User: The target is a STAS domain-containing protein from Micromonosporaceae.

Target sequence: MTAATVDIGTHSDGTVIIAPHGDLGDDDAVDLRRTLIQAIRHTRPLRLVLDLGDVGELDPINLGTLAAACHLGDDHQVAVFLDHPRPEVANRLTAAGVPAHRMRHII

Starting nanobody, numbered sequentially along the chain: QVQLVESGGGLVQAGGSLRLSCAASRYISIYFVMAWFRRAPGKEREFVAAIGASPDDTYYADSVKGRFTISRDHAKNTVSLQMNSLRPEDTAVYYCAIALVWEGVGDPGSARYWGQGTRVTVSA

Computed backbone of the complex, before any changes:
Amino acid sequence: MTAATVDIGTHSDGTVIIAPHGDLGDDDAVDLRRTLIQAIRHTRPLRLVLDLGDVGELDPINLGTLAAACHLGDDHQVAVFLDHPRPEVANRLTAAGVPAHRMRHII
Amino acid sequence: QVQLVESGGGLVQAGGSLRLSCAASRYISIYFVMAWFRRAPGKEREFVAAIGASPDDTYYADSVKGRFTISRDHAKNTVSLQMNSLRPEDTAVYYCAIALVWEGVGDPGSARYWGQGTRVTVSA
Repeated sequence: MTAATVDIGTHSDGTVIIAPHGDLGDDDAVDLRRTLIQAIRHTRPLRLVLDLGDVGELDPINLGTLAAACHLGDDHQVAVFLDHPRPEVANRLTAAGVPAHRMRHII
Repeated sequence: QVQLVESGGGLVQAGGSLRLSCAASRYISIYFVMAWFRRAPGKEREFVAAIGASPDDTYYADSVKGRFTISRDHAKNTVSLQMNSLRPEDTAVYYCAIALVWEGVGDPGSARYWGQGTRVTVSA
């Protein structure tokens, strides 16, 4: 199965948590983008955390989508954080333009 | 997709102690809630304890407060339940569960993932 599963929860302080599991291939890109847009444009929490602790391979389209989400969050007053990326994933996110302060707890 | 496997159940005399452990098959976000429920014979599942991201982020059913301690190891994706001063009414199958939010965590319907359970029998 190439499609990832995604858990979405809300912390007690209103922070939205999005936790993808597995490898994010190009088959996953539309659903991931839709999920992020819904959270950032419509739900608009003060904070949105993408917990990448169970994310393996990340194709370029999904990488770009994550980077774009950080900018979209800035436009909508949603602080977007990318938590627990593996070092190689963090390096690729940096190369895709994600500011260092958006990446937390690199594992 | 997530498998939760409980261990540590068994037969123990009243007043005794047991420690239950639950291991998840993959990473569980530290922001999600890990919980224990139990089902006594002929009854519905009832909430026992829950723990969130920090060791202080705990909630206990009144019936176990002061006797049971929940703890969590994020690195190992495990949750444990230390059960002290056990009583015959603690006899049940104990289930590990994951909830995505704290709101409604005491309701079994709030759980996203369930383990298969481990039996605890407390004899008089």

Reply: None of these binders has been made or assayed, so every structure and binding effect is a prediction.

User: The first candidate is R26Y, in the nanobody's CDR1. R26 lies against the target's D54 and forms a salt bridge with it. How does tyrosine fare?

Reply: It underperforms in silico, so the starting design remains the reference, meaning the best design so far. Y26 still rests against D54, but a neutral ring cannot form a salt bridge, and the missing charge pair is the likely cost.

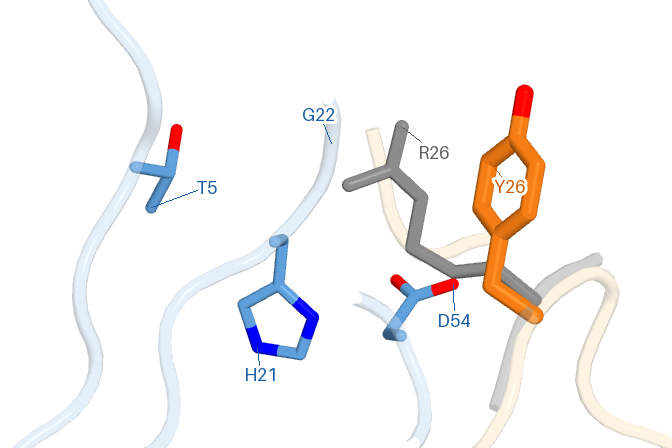
R26Y is shown near target T5, H21, G22 and D54, with the old side chain gray, the new one orange and target residues blue. Here and below, any dashes link polar atoms that lie close in one sampled model; some don't hold up in repeat predictions, and the text doesn't count them.

User: F32, also in CDR1, sits against D7, I17 and A19 on the target's strands. What does F32S do?

Reply: Predicted affinity falls sharply, and the nanobody can no longer be placed on the target with confidence. A small polar serine probably cannot cover the nonpolar surface of I17 and A19 as the phenyl ring does.

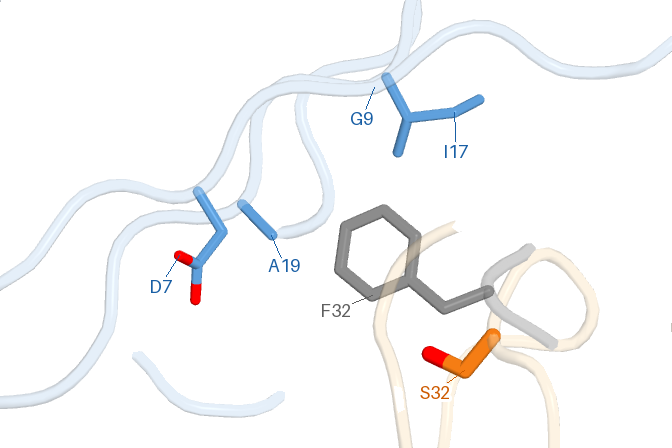
F32S is shown with target D7, G9, I17 and A19.

User: Y31 in CDR1 contacts the target's I17 and V49 and hydrogen-bonds to its D83. What about Y31G?

Reply: It is about level by the score, and the reference keeps Y31. G31 only grazes target H11 and I17, and the binder's I30 loses its contact with target H84. The contacts do not explain why these losses cost so little.

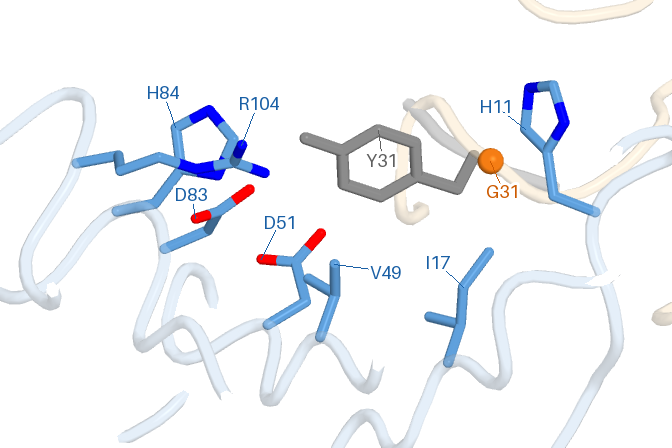
Y31G is shown among target residues including H11, I17, V49 and D83.

User: In CDR3, R112 forms a salt bridge with the target's D7. How does R112Q compare?

Reply: Predicted affinity is essentially unchanged, and the replacement is not kept. Q112 has no lasting contact with the target. The binder's R26 moves its salt bridge from target D54 to D7 and also lies against and hydrogen-bonds to target H21, while binder L100 and V101 lose touch with target D7 and G9, respectively. The shift of R26 may compensate for the missing charge.

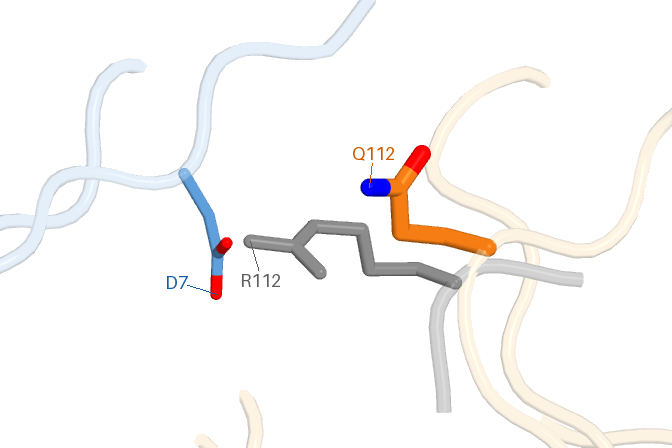
R112Q is shown beside target D7.

User: S29 in CDR1 sits against the target's D51 and hydrogen-bonds to it. What happens with S29Y?

Reply: This candidate is predicted to bind far more weakly, and no reliable binding arrangement emerges. Tyrosine also has a hydroxyl, but carries it at the end of a large ring, which probably cannot fit where serine meets D51.

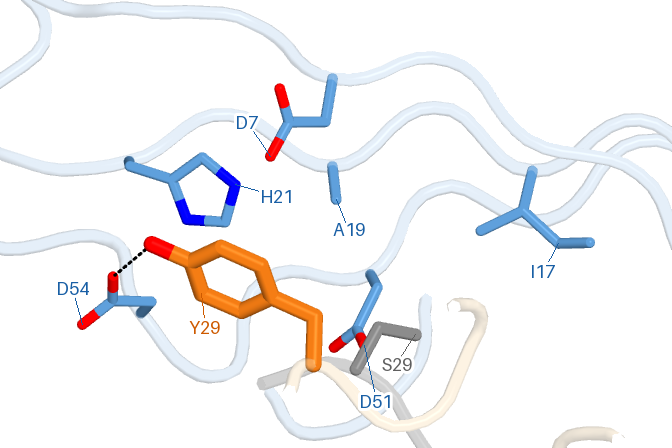
S29Y is shown with target D7, I17, A19, H21, D51 and D54.

User: L100 in CDR3 leans on the target's D7. What if it becomes its isomer, in L100I?

Reply: The candidate is inferior by the score. I100 makes a backbone-to-backbone hydrogen bond with target T10, but the D7 contact goes, as does the one between binder V101 and target G9. Branching nearer the backbone may shift the loop into a poorer fit along this strand.

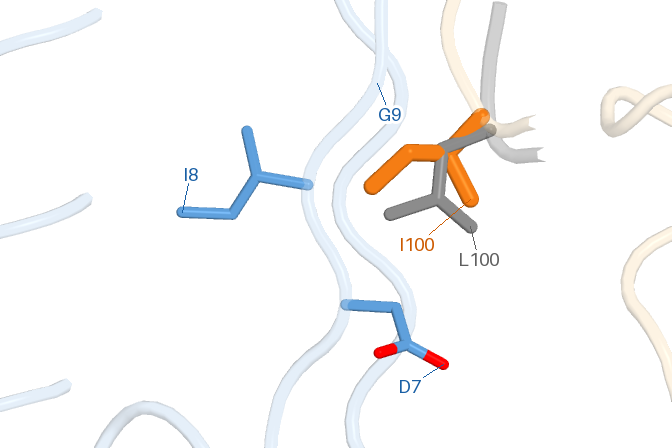
L100I is shown alongside target D7, I8 and G9.

User: Y27 in CDR1 hydrogen-bonds to the target's D51 and H84 and lies across its D51, G53 and D54. How does Y27Q do?

Reply: It underperforms badly in silico, and its position on the target becomes uncertain. Glutamine can form hydrogen bonds, but it presumably cannot reproduce a broad, rigid ring with a hydroxyl held at its tip.

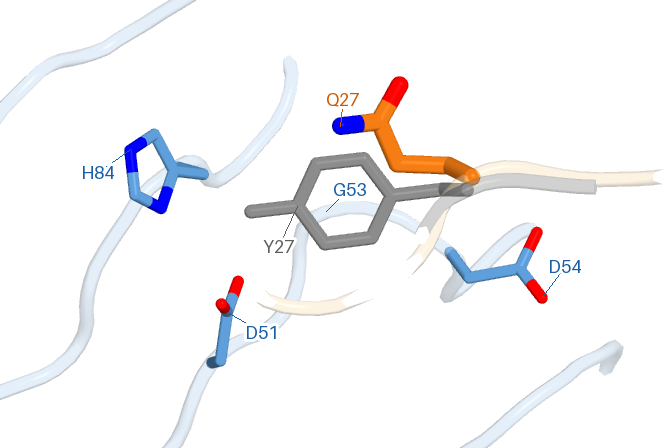
Y27Q is overlaid on the reference's pose, with target D51, G53, D54 and H84.

User: Back at the binder's L100, which touches target D7, what does L100H give?

Reply: This replacement is expected to hurt, so leucine stays. H100 touches target D7 and G9, and binder R26 gains contact and a hydrogen bond with target H21. However, binder R112 loses its salt bridge to D7, and binder Y113 no longer rests against that aspartate. The disturbance around D7 probably outweighs the gains.

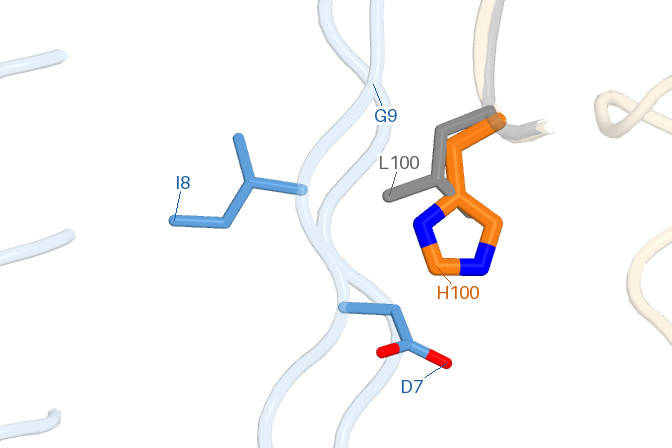
L100H is shown with target D7, I8 and G9.

User: V101 in CDR3 rests on the target's G9 and T10. What is the effect of V101G?

Reply: Predicted affinity rises, and this candidate becomes the reference. G101 only brushes T10, so added contact does not explain the gain. One possibility is that the branched valine crowds the target strand or strains the loop, and removing it brings relief.

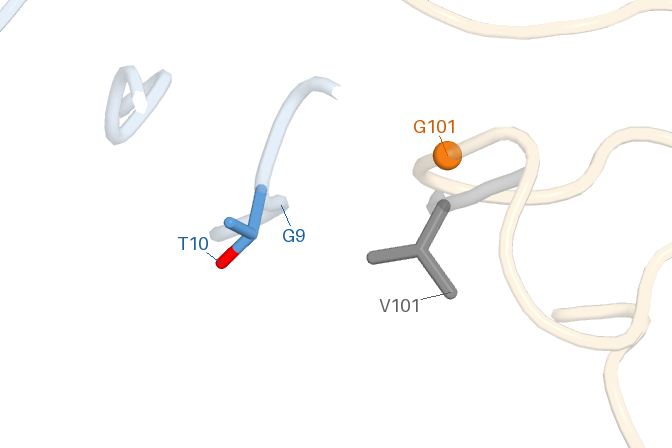
V101G is shown next to target G9 and T10.

User: I30 in CDR1 touches H84, in a target loop. How does I30G fare?

Reply: It outperforms the reference in silico and is carried forward along with V101G. G30 makes only faint contact with target D51, and binder Y31 loses its hydrogen bond to target D83. These changes do not account for the improvement, though glycine may let CDR1 adopt a more comfortable backbone shape.

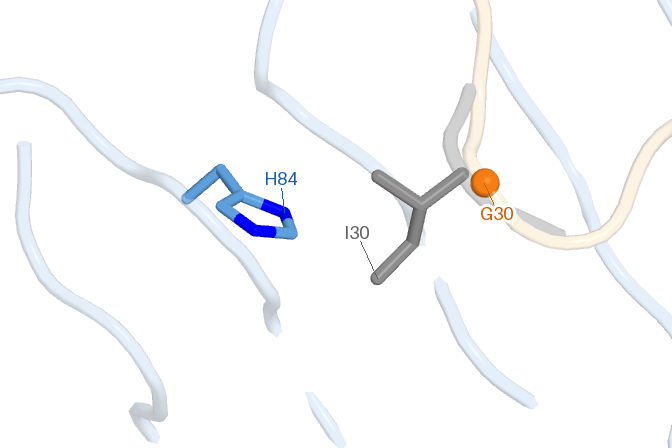
I30G is shown beside target H84.

User: The binder's Y27 still spans target D51, G53 and D54, with hydrogen bonds to D51 and H84. What about Y27P?

Reply: Predicted affinity falls steeply, with no trustworthy placement of the nanobody. Proline removes both the aromatic ring and the hydroxyl, and its constrained backbone may also distort CDR1.

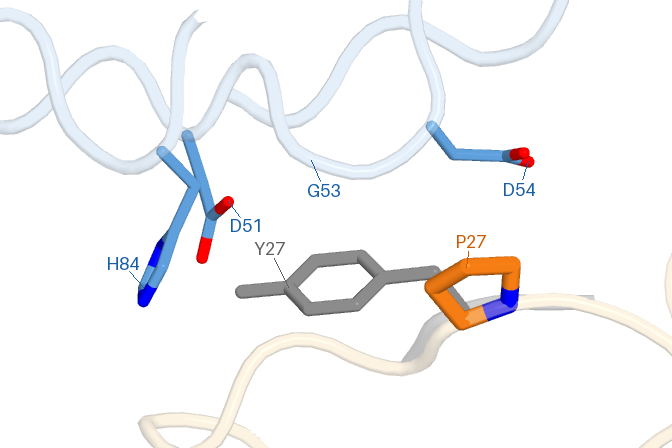
Y27P is shown with target D51, G53, D54 and H84.

User: G101 in the reference's CDR3 just skims target T10. How does G101S compare?

Reply: It is predicted to bind more tightly, so the reference now carries G30 and S101. The serine settles against T10, and binder Y31 gains a hydrogen bond to target R104. Serine plausibly restores contact without valine's bulk, and its polarity may suit the neighboring threonine.

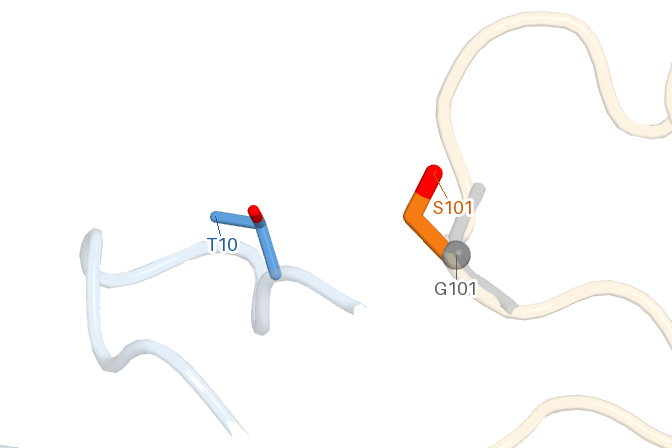
G101S is shown next to target T10.

User: What does serine do in Y27S, replacing the binder ring that reaches target D51, G53, D54 and H84?

Reply: The candidate is inferior to the reference by the score. S27 keeps only the D54 contact. Its hydroxyl likely sits too close to the backbone to reach D51 and H84.

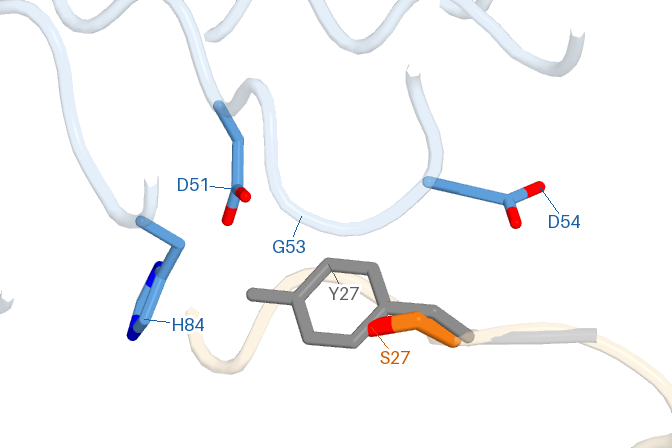
Y27S is shown near target D51, G53, D54 and H84.

User: And Y27N, which puts an amide in place of the tyrosine hydrogen-bonded to target D51 and H84?

Reply: It is predicted to bind more weakly. N27 lies against target G53 and D54 but makes neither hydrogen bond. Polarity alone seems insufficient without tyrosine's reach and shape.

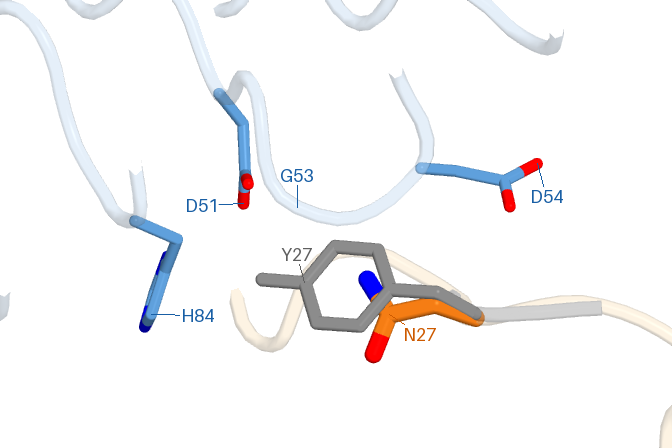
Y27N is shown alongside target D51, G53, D54 and H84.

User: The binder's S29 still touches and hydrogen-bonds to target D51. What happens with S29G?

Reply: This replacement is expected to hurt a great deal. G29 hardly meets D51 and the hydrogen bond disappears. Binder Y31 moves against D51 and trades its hydrogen bond with target R104 for one with D83. Together with S29Y, this suggests that the position needs a side chain that is both small and able to donate a hydrogen bond.

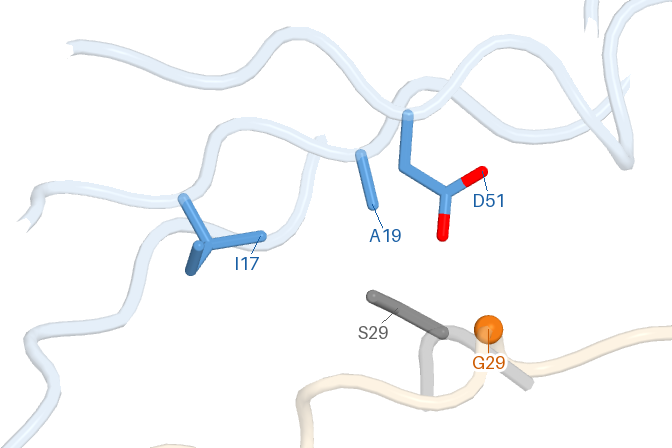
S29G is shown with target I17, A19 and D51.

User: How about R112H, at the CDR3 arginine that pairs with target D7?

Reply: Predicted affinity falls. H112 hydrogen-bonds to D7, but histidine is mostly uncharged at neutral pH and probably a poor substitute for the salt bridge. Unlike in R112Q, which has an earlier reference, binder R26 does not move over to D7, and that may explain the different outcomes.

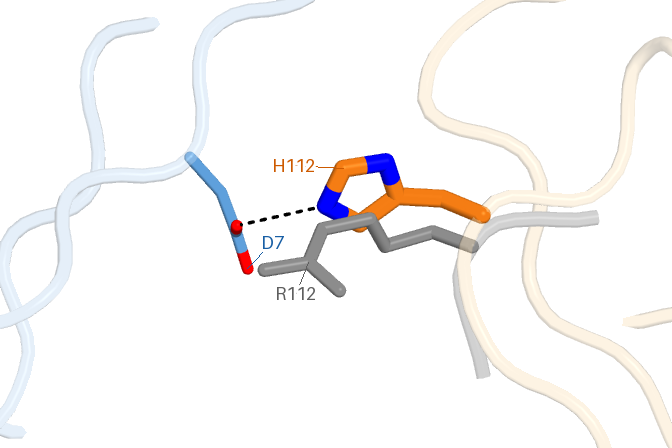
R112H is shown beside target D7.

User: Its CDR3 neighbor Y113 rests against target D7 and hydrogen-bonds to it. What does Y113F do?

Reply: It underperforms in silico by a wide margin. F113 scarcely reaches D7, binder R112 loses its salt bridge there, and binder R26 loses both its contact and its salt bridge with target D54. Since only a hydroxyl is removed, its hydrogen bond appears to help position the wider interface.

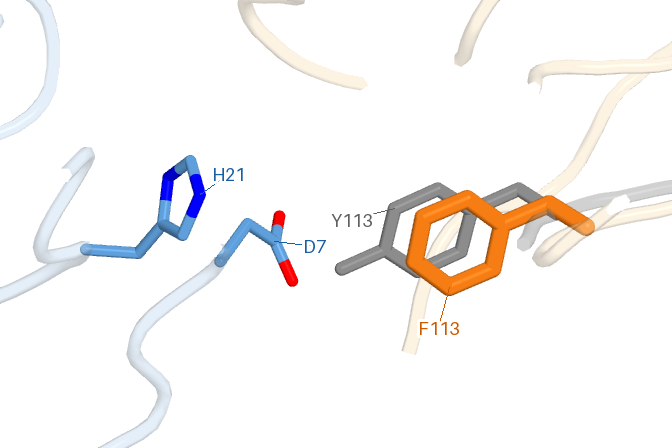
Y113F is shown with target D7 and H21.

User: Y27A leaves a methyl group where the binder's tyrosine meets target D51, G53, D54 and H84. How does it fare?

Reply: It is predicted to bind more weakly. A27 touches only D54, and the lost ring contacts and hydrogen bonds are again the likely cause. The contacts do not show why alanine, serine and asparagine cost less than glutamine, though Y27Q is judged against a different reference.

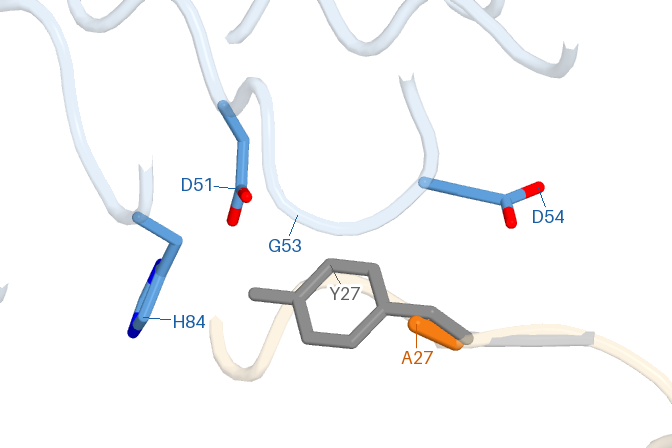
Y27A is shown near target D51, G53, D54 and H84.

User: A111 in CDR3 has no persistent contact with the target. What about A111V?

Reply: Predicted affinity stays about the same, and the reference keeps alanine. V111 does not engage the target either, which probably explains why the extra bulk matters little.

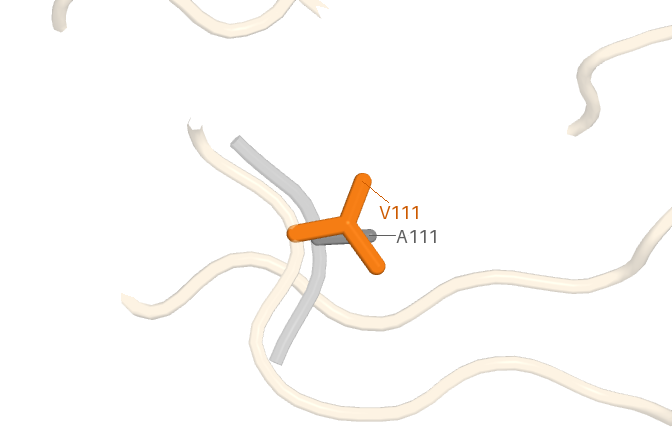
A111V is shown with no target residue close enough to draw.

User: Which design is best overall?

Reply: It is the one carrying I30G and V101S, the latter reached by way of glycine. It is far superior to the start by the score, and its interface is predicted with confidence.

Its sequence: QVQLVESGGGLVQAGGSLRLSCAASRYISGYFVMAWFRRAPGKEREFVAAIGASPDDTYYADSVKGRFTISRDHAKNTVSLQMNSLRPEDTAVYYCAIALSWEGVGDPGSARYWGQGTRVTVSA

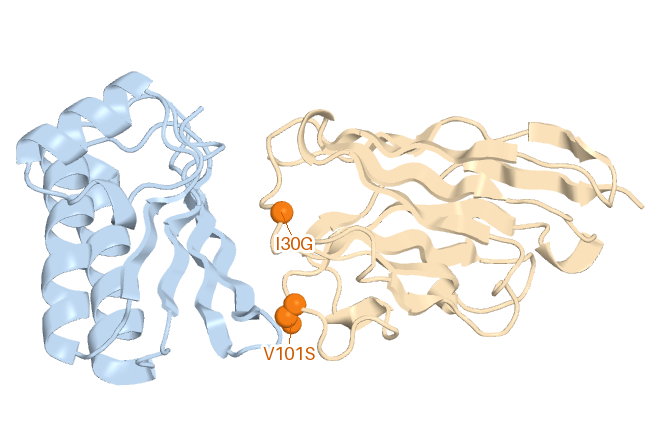
The final complex is shown with the target pale blue, the binder pale orange and the side chains that differ from the start as orange spheres.

User: What does this target want from a binder?

Reply: The predictions favor hydrogen-bond donors and positive charges placed precisely against the target's D7, D51 and D54. In CDR1, that means tyrosine at 27 to reach target D51 and H84, a compact serine at 29 for D51, and arginine at 26 for D54, with phenylalanine at 32 covering the target's nonpolar I17 and A19. In CDR3, they favor the Y113 hydroxyl, the R112 charge and leucine at 100 around target D7, although glutamine at 112 is tolerated in a candidate where R26 takes over the salt bridge.

Small residues are favored at two other binder positions, glycine at 30 and serine at 101, where the branched, nonpolar originals do less well despite touching the target. Binder positions 31 and 111 tolerate the one replacement tried at each. The predictions argue most strongly against replacing the binder's Y27, changing S29 to something bulky or to glycine, swapping F32 for a small polar residue, or removing the hydroxyl of Y113.